A minibinder for a Luteibacter TonB domain

A histidine, whose ring can both form hydrogen bonds and lie against nonpolar side chains, sits on a helix near a long loop in the target, a TonB C-terminal domain-containing protein from an unclassified Luteibacter.

The target sequence is: MSYKLIPSLASGQYQLAKAEHAFGAQPTFRVNPIYPASLAGKHLADVTIRVKAIINTDGAVIEVRDLDPASDEQRSMFVEACKNAIMHWSFSPLVVVTETDDGHGNVNQSRSLKAFSLDYTFIFSSAQGGPTVLAGQGDKDAFDSEPN

The starting design, a 93-residue minibinder, is: SESERTKELAELIFESAKQQGEKEVELAVSSYMLKQPDTIRELVKLLKEKLKKDGMKEKVILADNDKKIDPNSPEFKKYSPKIKEFHKELVSQ

Modelled complex:
């Protein structure tokens, strides 16, 4: 499966068939995760969390998947911080338009709302100046609901 | 409820800003959300109240495609009058 990187802020474009056009899937609201308070004073090394946000046809985040799952209690606290923030995010709906030619000079359009996913990387740091969380956006895929 | 969800969101934004040591919170709102005014009005109001109690300030900006849109820029002029008017309302609060 090949896919196209969506612009850095999840503008809602993804890899399309030749007769398909898309718009929407832009972030309408985002907030950063909060550094877990119970861990903030421990001067931990930087922790990188990669997650996949699953967005439904209404533009609501319905699931956040840990992309590097591990059995580690401290790591799970950082993952939970990411989930708590991302579950409040919102996006405009992704609209895919498919054009078909009937061979008689008529062009028909069909519109569908599509679920999509976006990958995010968060770096939790408690070095100088106190706890911080940095966010970056990874590669994105366009797909119906559950690609895997 | 919608009101409870908005309160939770205001608290999350406030706690994140406090943890980061910020004195001014920049609330980036997309043009899509400016078309849904009641939820945004409530969020802006609740967040401003929380920030004021801690001596912090709120700044509401328009941001699309992760780019801040300067109200004095040519890009801002291209937005519909309805979006421009709502943005002005939020900033004046």
């Amino acid at each position: 499966m090949s896919y196209k990187l969506i612009p850095s802020l999840a503008s809602g474009q993804y890899q399309l068939a030749k007769a398909e056009h898309a718009f929407g899937a832009q972030p309408t609201f985002r907030v950063n995760p909060i550094y877990p308070a119970s861990l903030a004073g421990k001067h931990l090394a930087d922790v990188t969390i990669r997650v996949k946000a699953i967005i439904n046809t209404d533009g609501a985040v319905i699931e956040v998947r840990d992309l590097d799952p591990a059995s580690d209690e401290q790591r799970s606290m950082f993952v939970e911080a990411c989930k708590n923030a991302i579950m409040h995010w919102s996006f405009s709906p992704l609209v895919v338009v498919t054009e078909t030619d009937d061979g008689h000079g008529n062009v028909n359009q069909s519109r569908s709302l599509k679920a999509f996913s976006l990958d995010y990387t968060f770096i939790f740091s408690s070095a100088q100046g106190g706890p911080t969380v940095l966010a970056g956006q990874g590669d994105k895929d366009a797909f119906d609901s559950e690609p895997n | 409820s919608e009101s409870e969800r908005t309160k939770e969101l205001a608290e999350l934004i406030f706690e994140s800003a406090k943890q980061q040591g910020e004195k001014e919170v920049e609330l980036a709102v997309s043009s899509y959300m400016l078309k849904q005014p009641d939820t945004i009005r409530e969020l802006v109001k609740l967040l401003k109240e929380k920030l004021k109690k801690d001596g912090m300030k709120e700044k509401v900006i328009l941001a699309d495609n992760d780019k801040k849109i300067d109200p004095n820029s040519p890009e801002f002029k291209k937005y519909s009058p309805k979006i421009k008017e709502f943005h002005k309302e939020l900033v004046s609060q």

All structures here are modeled, and every effect on binding is an estimate untested by experiment. Each step applies edits to the current lead, the best binder so far, beginning with the starting design.

With p.Arg5Leu/p.Asn65Arg/p.Asp66Leu, the binder is predicted to hold the target less tightly. Leucines replace charged residues in its first helix and a loop, and the loop gains an arginine. Neither the starting design nor this variant can be placed reliably on the target, so contacts cannot explain the loss.

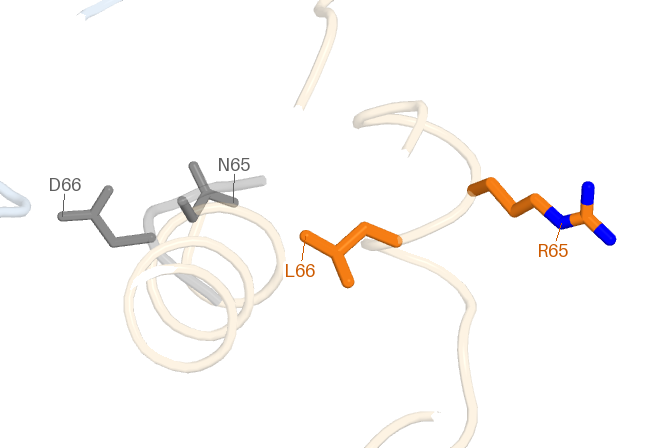
Edits p.Asn65Arg/p.Asp66Leu, with the old binder laid onto the new pose, old side chains gray and new ones orange; target residues, otherwise blue, are too distant to be drawn. Here and below, any dashes link polar atoms that lie close in one sampled model; the discussion ignores those that don't recur across predictions.

Should p.Arg5Met/p.Gln20Phe be adopted, the target is expected to be held more weakly. Both edits make the first helix more hydrophobic, but no dependable binding arrangement emerges.

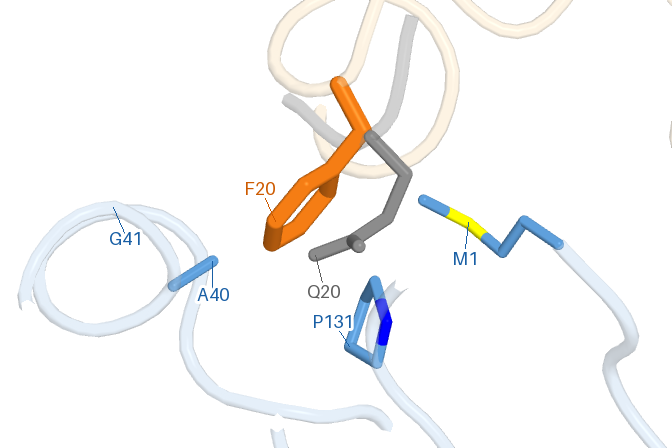
Edit p.Gln20Phe, the old binder overlaid on the new pose, with target Met1, Ala40, Gly41 and Pro131.

As far as predicted binding goes, p.Leu12Ile/p.Gln20Arg is detrimental. The first helix gains a positive charge and a side chain that branches nearer the backbone. Without a settled pose, neither can be tied to a contact.

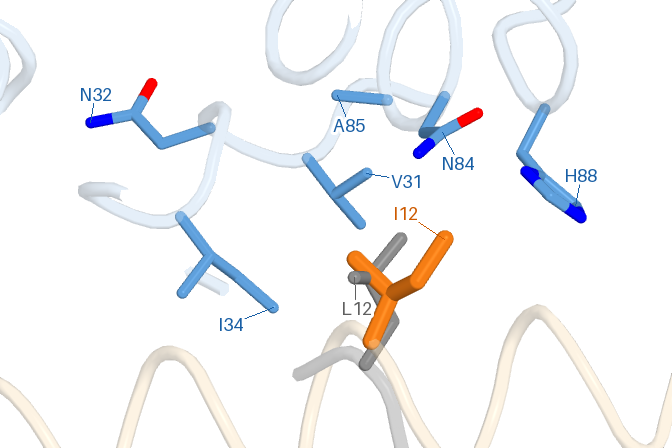
Edit p.Leu12Ile with target Val31, Ile34 and His88.

The p.Glu15Gln/p.Met33Ala variant is computed to bind about as well as the current lead. It removes a charge from the first helix and shortens a side chain in the second. Its placement remains uncertain, and it is not kept.

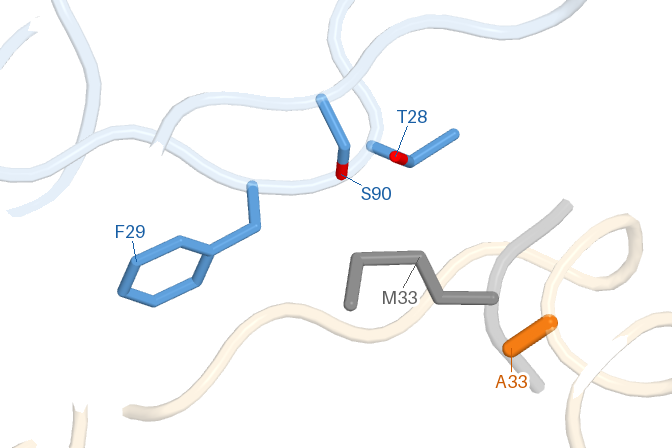
Edit p.Met33Ala with target Thr28, Phe29 and Ser90.

In terms of modeled binding, p.Leu12Arg/p.Gln19Asn/p.Asn65His is a setback. The first helix trades a leucine for a charged residue and has an amide side chain shortened, while the loop gains a histidine. Lost hydrophobic surface may matter, though no trustworthy pose confirms this.

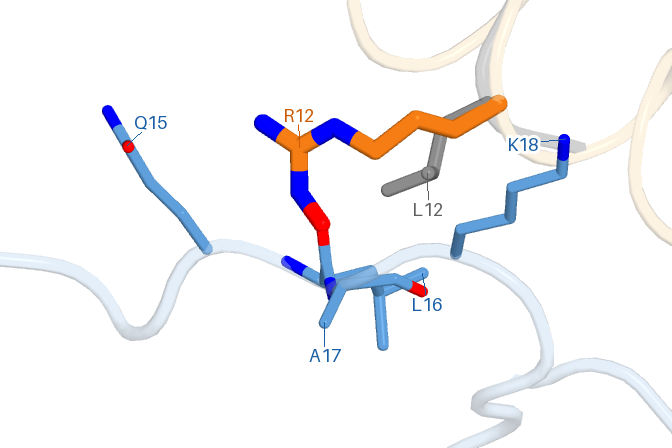
Edit p.Leu12Arg, the old binder overlaid on the new pose, with target Gln15, Leu16, Ala17 and Lys18.

With p.Arg5His/p.Leu43Trp, the binder appears in the model to bind less tightly. A shorter, mostly neutral ring replaces arginine, and a bulky indole enters the third helix. The interface is too uncertain to suggest a cause.

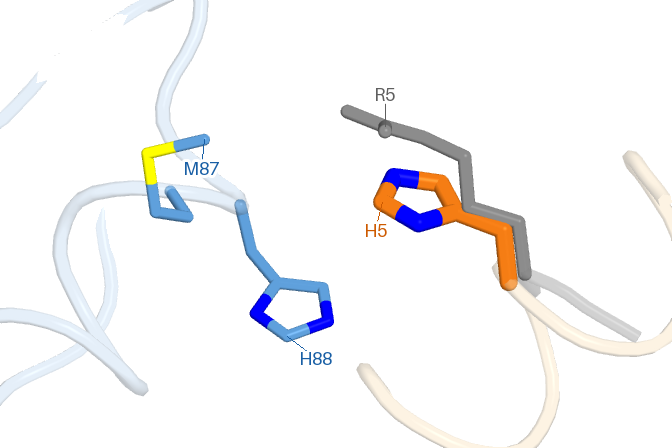
Edit p.Arg5His with target Met87 and His88.

Should p.Glu8Tyr/p.Leu12Phe be adopted, a weaker hold is predicted. This step sets aromatic rings about a turn apart on the first helix, yet their broad surfaces find no definite place on the target.

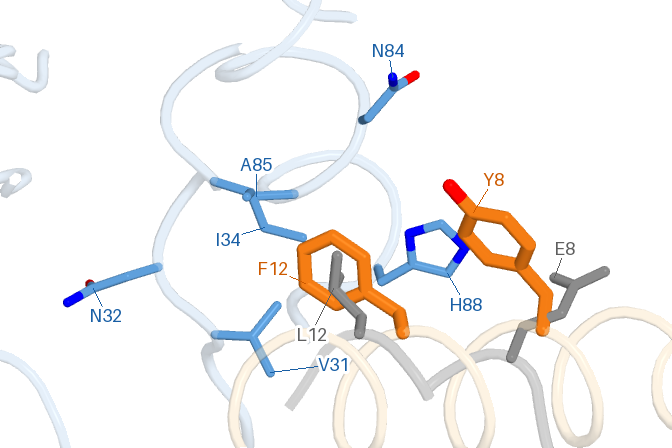
Edits p.Glu8Tyr/p.Leu12Phe with target Val31, Ile34, Asn84 and His88.

For computed binding, p.Glu8Trp/p.Leu12Phe is also detrimental, again without a reliable pose. This step and the previous one share both binder Phe12 and the loss of Glu8, so either change, or the ring at position 8, could be responsible.

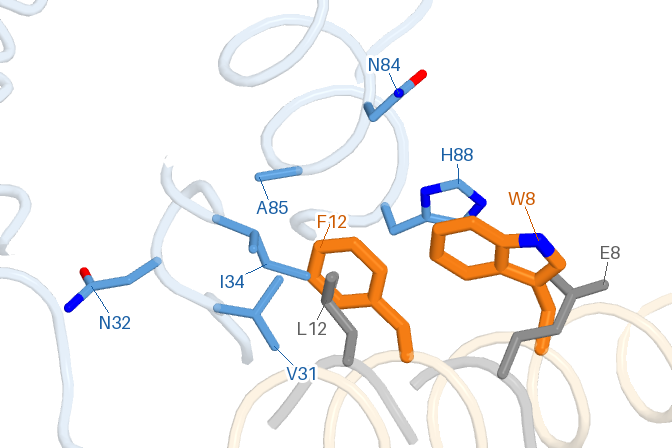
Edits p.Glu8Trp/p.Leu12Phe with target Val31, Ile34, Asn84 and His88.

The p.Arg5Leu/p.Gln19Trp variant is predicted to bind worse than the current lead. Flexible hydrogen-bonding residues toward either end of the first helix become largely nonpolar. No contacts can be assigned with confidence.

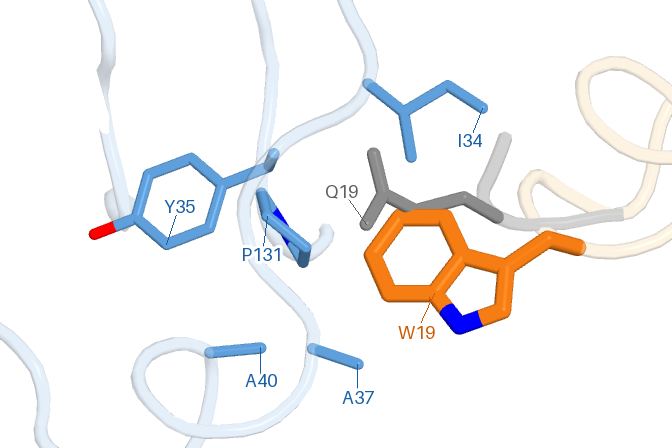
Edit p.Gln19Trp with target Ile34, Tyr35 and Pro131.

In terms of expected binding, p.Leu9Tyr/p.Asp66Val loses ground. It enlarges a side chain in the first helix and removes a negative charge from the loop, leaving the pose unresolved.

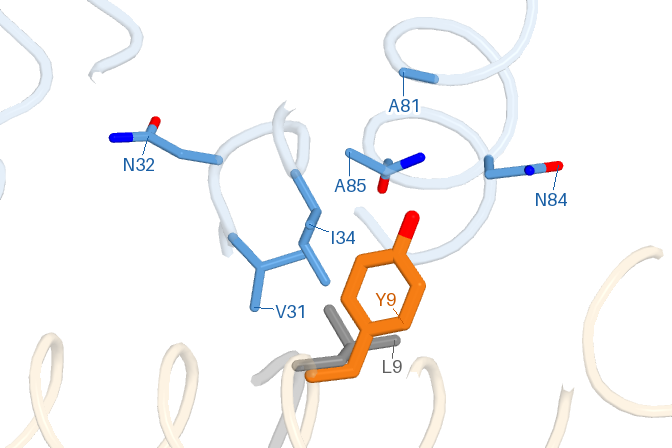
Edit p.Leu9Tyr, the old binder overlaid on the new pose, with target Val31, Ile34 and Asn84.

With p.Leu12Gly/p.Met33Leu, modeled binding is less tight. Glycine removes a hydrophobic side chain and may loosen the first helix, whereas the edit in the second helix is conservative. That reading rests on chemistry alone, as the placement is doubtful.

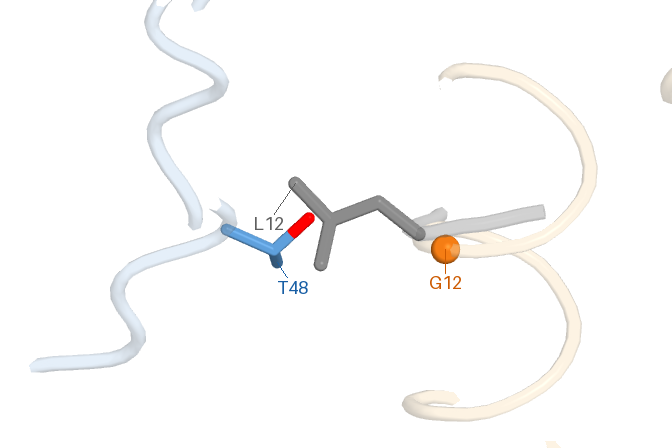
Edit p.Leu12Gly, the old binder overlaid on the new pose, with target Thr48.

Should p.Ile13Lys/p.Asn65Gln/p.Asp66Trp be adopted, the target is predicted to be held more weakly. A hydrophobic position in the first helix becomes charged, and the loop grows bulkier and less acidic. No firm pose explains the result, and the starting design remains the current lead.

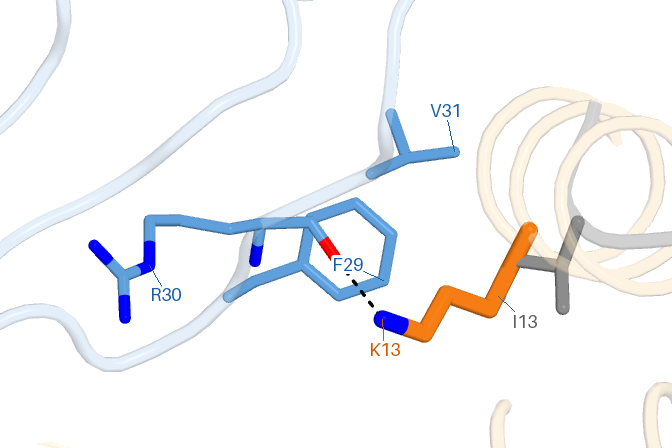
Edit p.Ile13Lys with target Phe29, Arg30 and Val31.

As far as predicted binding goes, p.Ser16Asn/p.Gln20Arg/p.Glu42Leu is beneficial. A credible pose now appears. Asn16, in the binder's first helix, hydrogen bonds to the backbone of target Asn32 and rests against that residue and Ile34. Binder Arg20 only grazes target Met1, and Leu42, in the third helix, makes no lasting contact.

Asparagine reaches farther than serine, and loops often leave backbone groups free to pair with an amide. Asn16 is therefore a plausible source of the gain, although no variant isolates it. All three edits are carried forward.

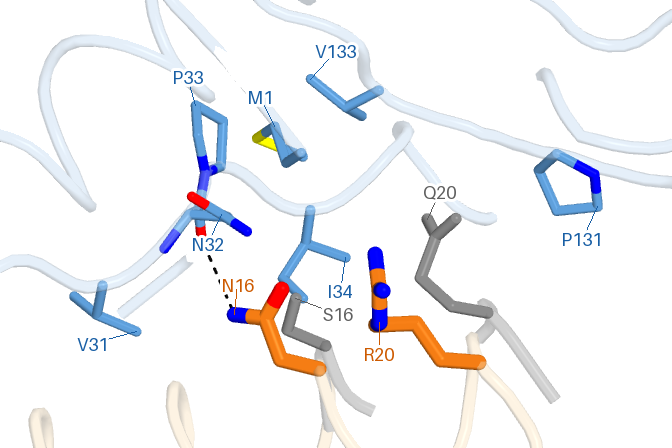
Edits p.Ser16Asn/p.Gln20Arg with target Met1, Asn32, Ile34 and Pro131.

The p.Leu9Ala/p.Leu12Ile variant is computed to bind far better than the current lead, and replaces it. In the first helix, Leu9 touches target Phe29 and His88, the helical histidine, whereas Ala9 keeps only Phe29. Binder Ile12 retains leucine's contacts with target Val31 and His88 and adds Ile34. The pose also shifts: binder Ile13 meets target Val31, binder Ser30 and Tyr32 reach target Thr28, and binder Asn16 stops resting against Asn32 while keeping its hydrogen bond.

The smaller residue at position 9 may let the helix settle along the hydrophobic side chains of the target loop. Since Ile12 also occurs in an earlier losing variant, any benefit from it probably depends on its surroundings, and the credit belongs to the pair.

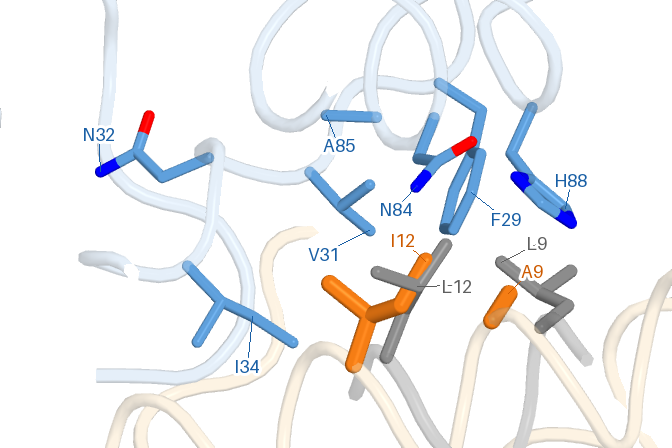
Edits p.Leu9Ala/p.Leu12Ile with target Phe29, Val31, Ile34 and His88.

In terms of modeled binding, p.Met33Phe/p.Leu51Val is a large step backward. In the binder's second helix, Phe33 keeps methionine's contact with target Thr28 and adds Phe29. Position 51, in the third helix, has no persistent target contact before or after. The contacts do not explain the loss, which might arise from altered packing within the binder.

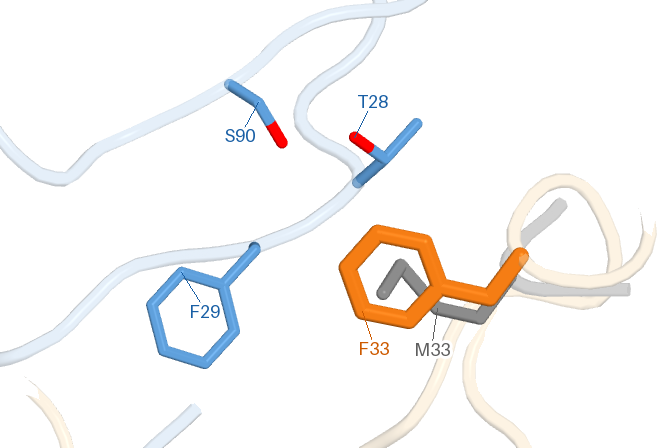
Edit p.Met33Phe with target Thr28, Phe29 and Ser90.

With p.Ile13Leu/p.Met33Phe/p.Ile40Val, the binder is predicted to bind about as tightly as the current lead, which stays unchanged. Binder Leu13 keeps the contact with target Val31 and adds Asn148, while Phe33 again meets Thr28 and Phe29. Position 40, in the third helix, forms no consistent contact either way. The added contacts bring no net gain. Because Phe33 is tolerated here, the previous loss may owe more to Val51, although the accompanying edits could be compensating.

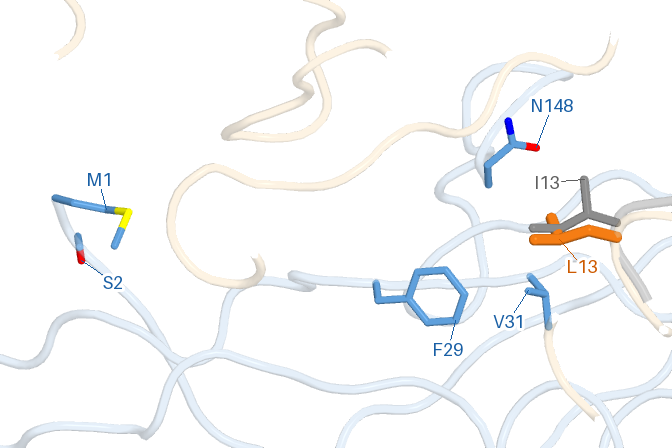
Edit p.Ile13Leu with target Phe29, Val31 and Asn148.

The best design overall carries p.Leu9Ala/p.Leu12Ile/p.Ser16Asn/p.Gln20Arg/p.Glu42Leu. It has a confidently modeled interface and is predicted to bind far better than the starting design.

Its sequence is: SESERTKEAAEIIFENAKQRGEKEVELAVSSYMLKQPDTIRLLVKLLKEKLKKDGMKEKVILADNDKKIDPNSPEFKKYSPKIKEFHKELVSQ

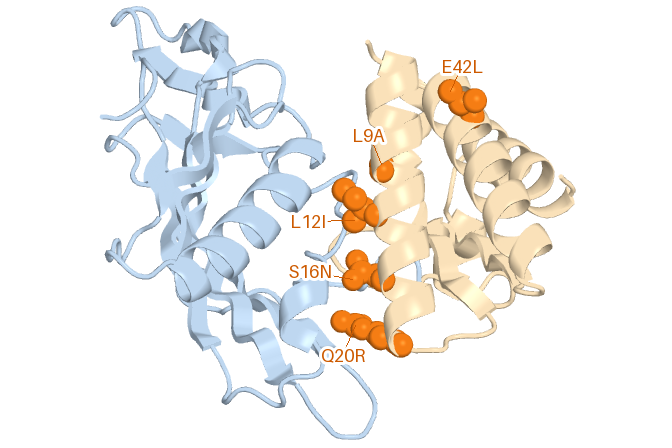
The whole final complex, target pale blue and binder pale orange, with side chains that differ from the start as orange spheres.

The predictions favor a binder helix with a compact hydrophobic center laid along the target loop. Small Ala9 meets target Phe29, branched Ile12 spans target Val31, Ile34 and His88, and Ile13 also touches Val31. Beyond this helix, binder Ser30, Tyr32 and Met33 gather at target Thr28, with Tyr32 extending to Ser92 and Pro93, and binder Leu43 lies against target Phe29.

Around that center, the favored side chains are polar. Binder Arg5, Asn16 and Gln19 hydrogen bond to the backbone of target Met87, Asn32 and Tyr35, respectively. Binder Glu8 hydrogen bonds to target His88, Glu15 leans on target Ile34, and Asp66 forms a salt bridge with target Arg30.

The predictions discourage replacing binder Arg5, Glu8, Gln19 or Asp66, putting aromatic rings at 9 or 12, placing positive charge at 12 or 13, using glycine at 12, and shortening Leu51. These cautions come from combined edits, mostly without a reliable pose, so each is tentative. Overall, the models favor modest aliphatic side chains at the center of this site, flanked by polar ones that reach the target's backbone and its histidine.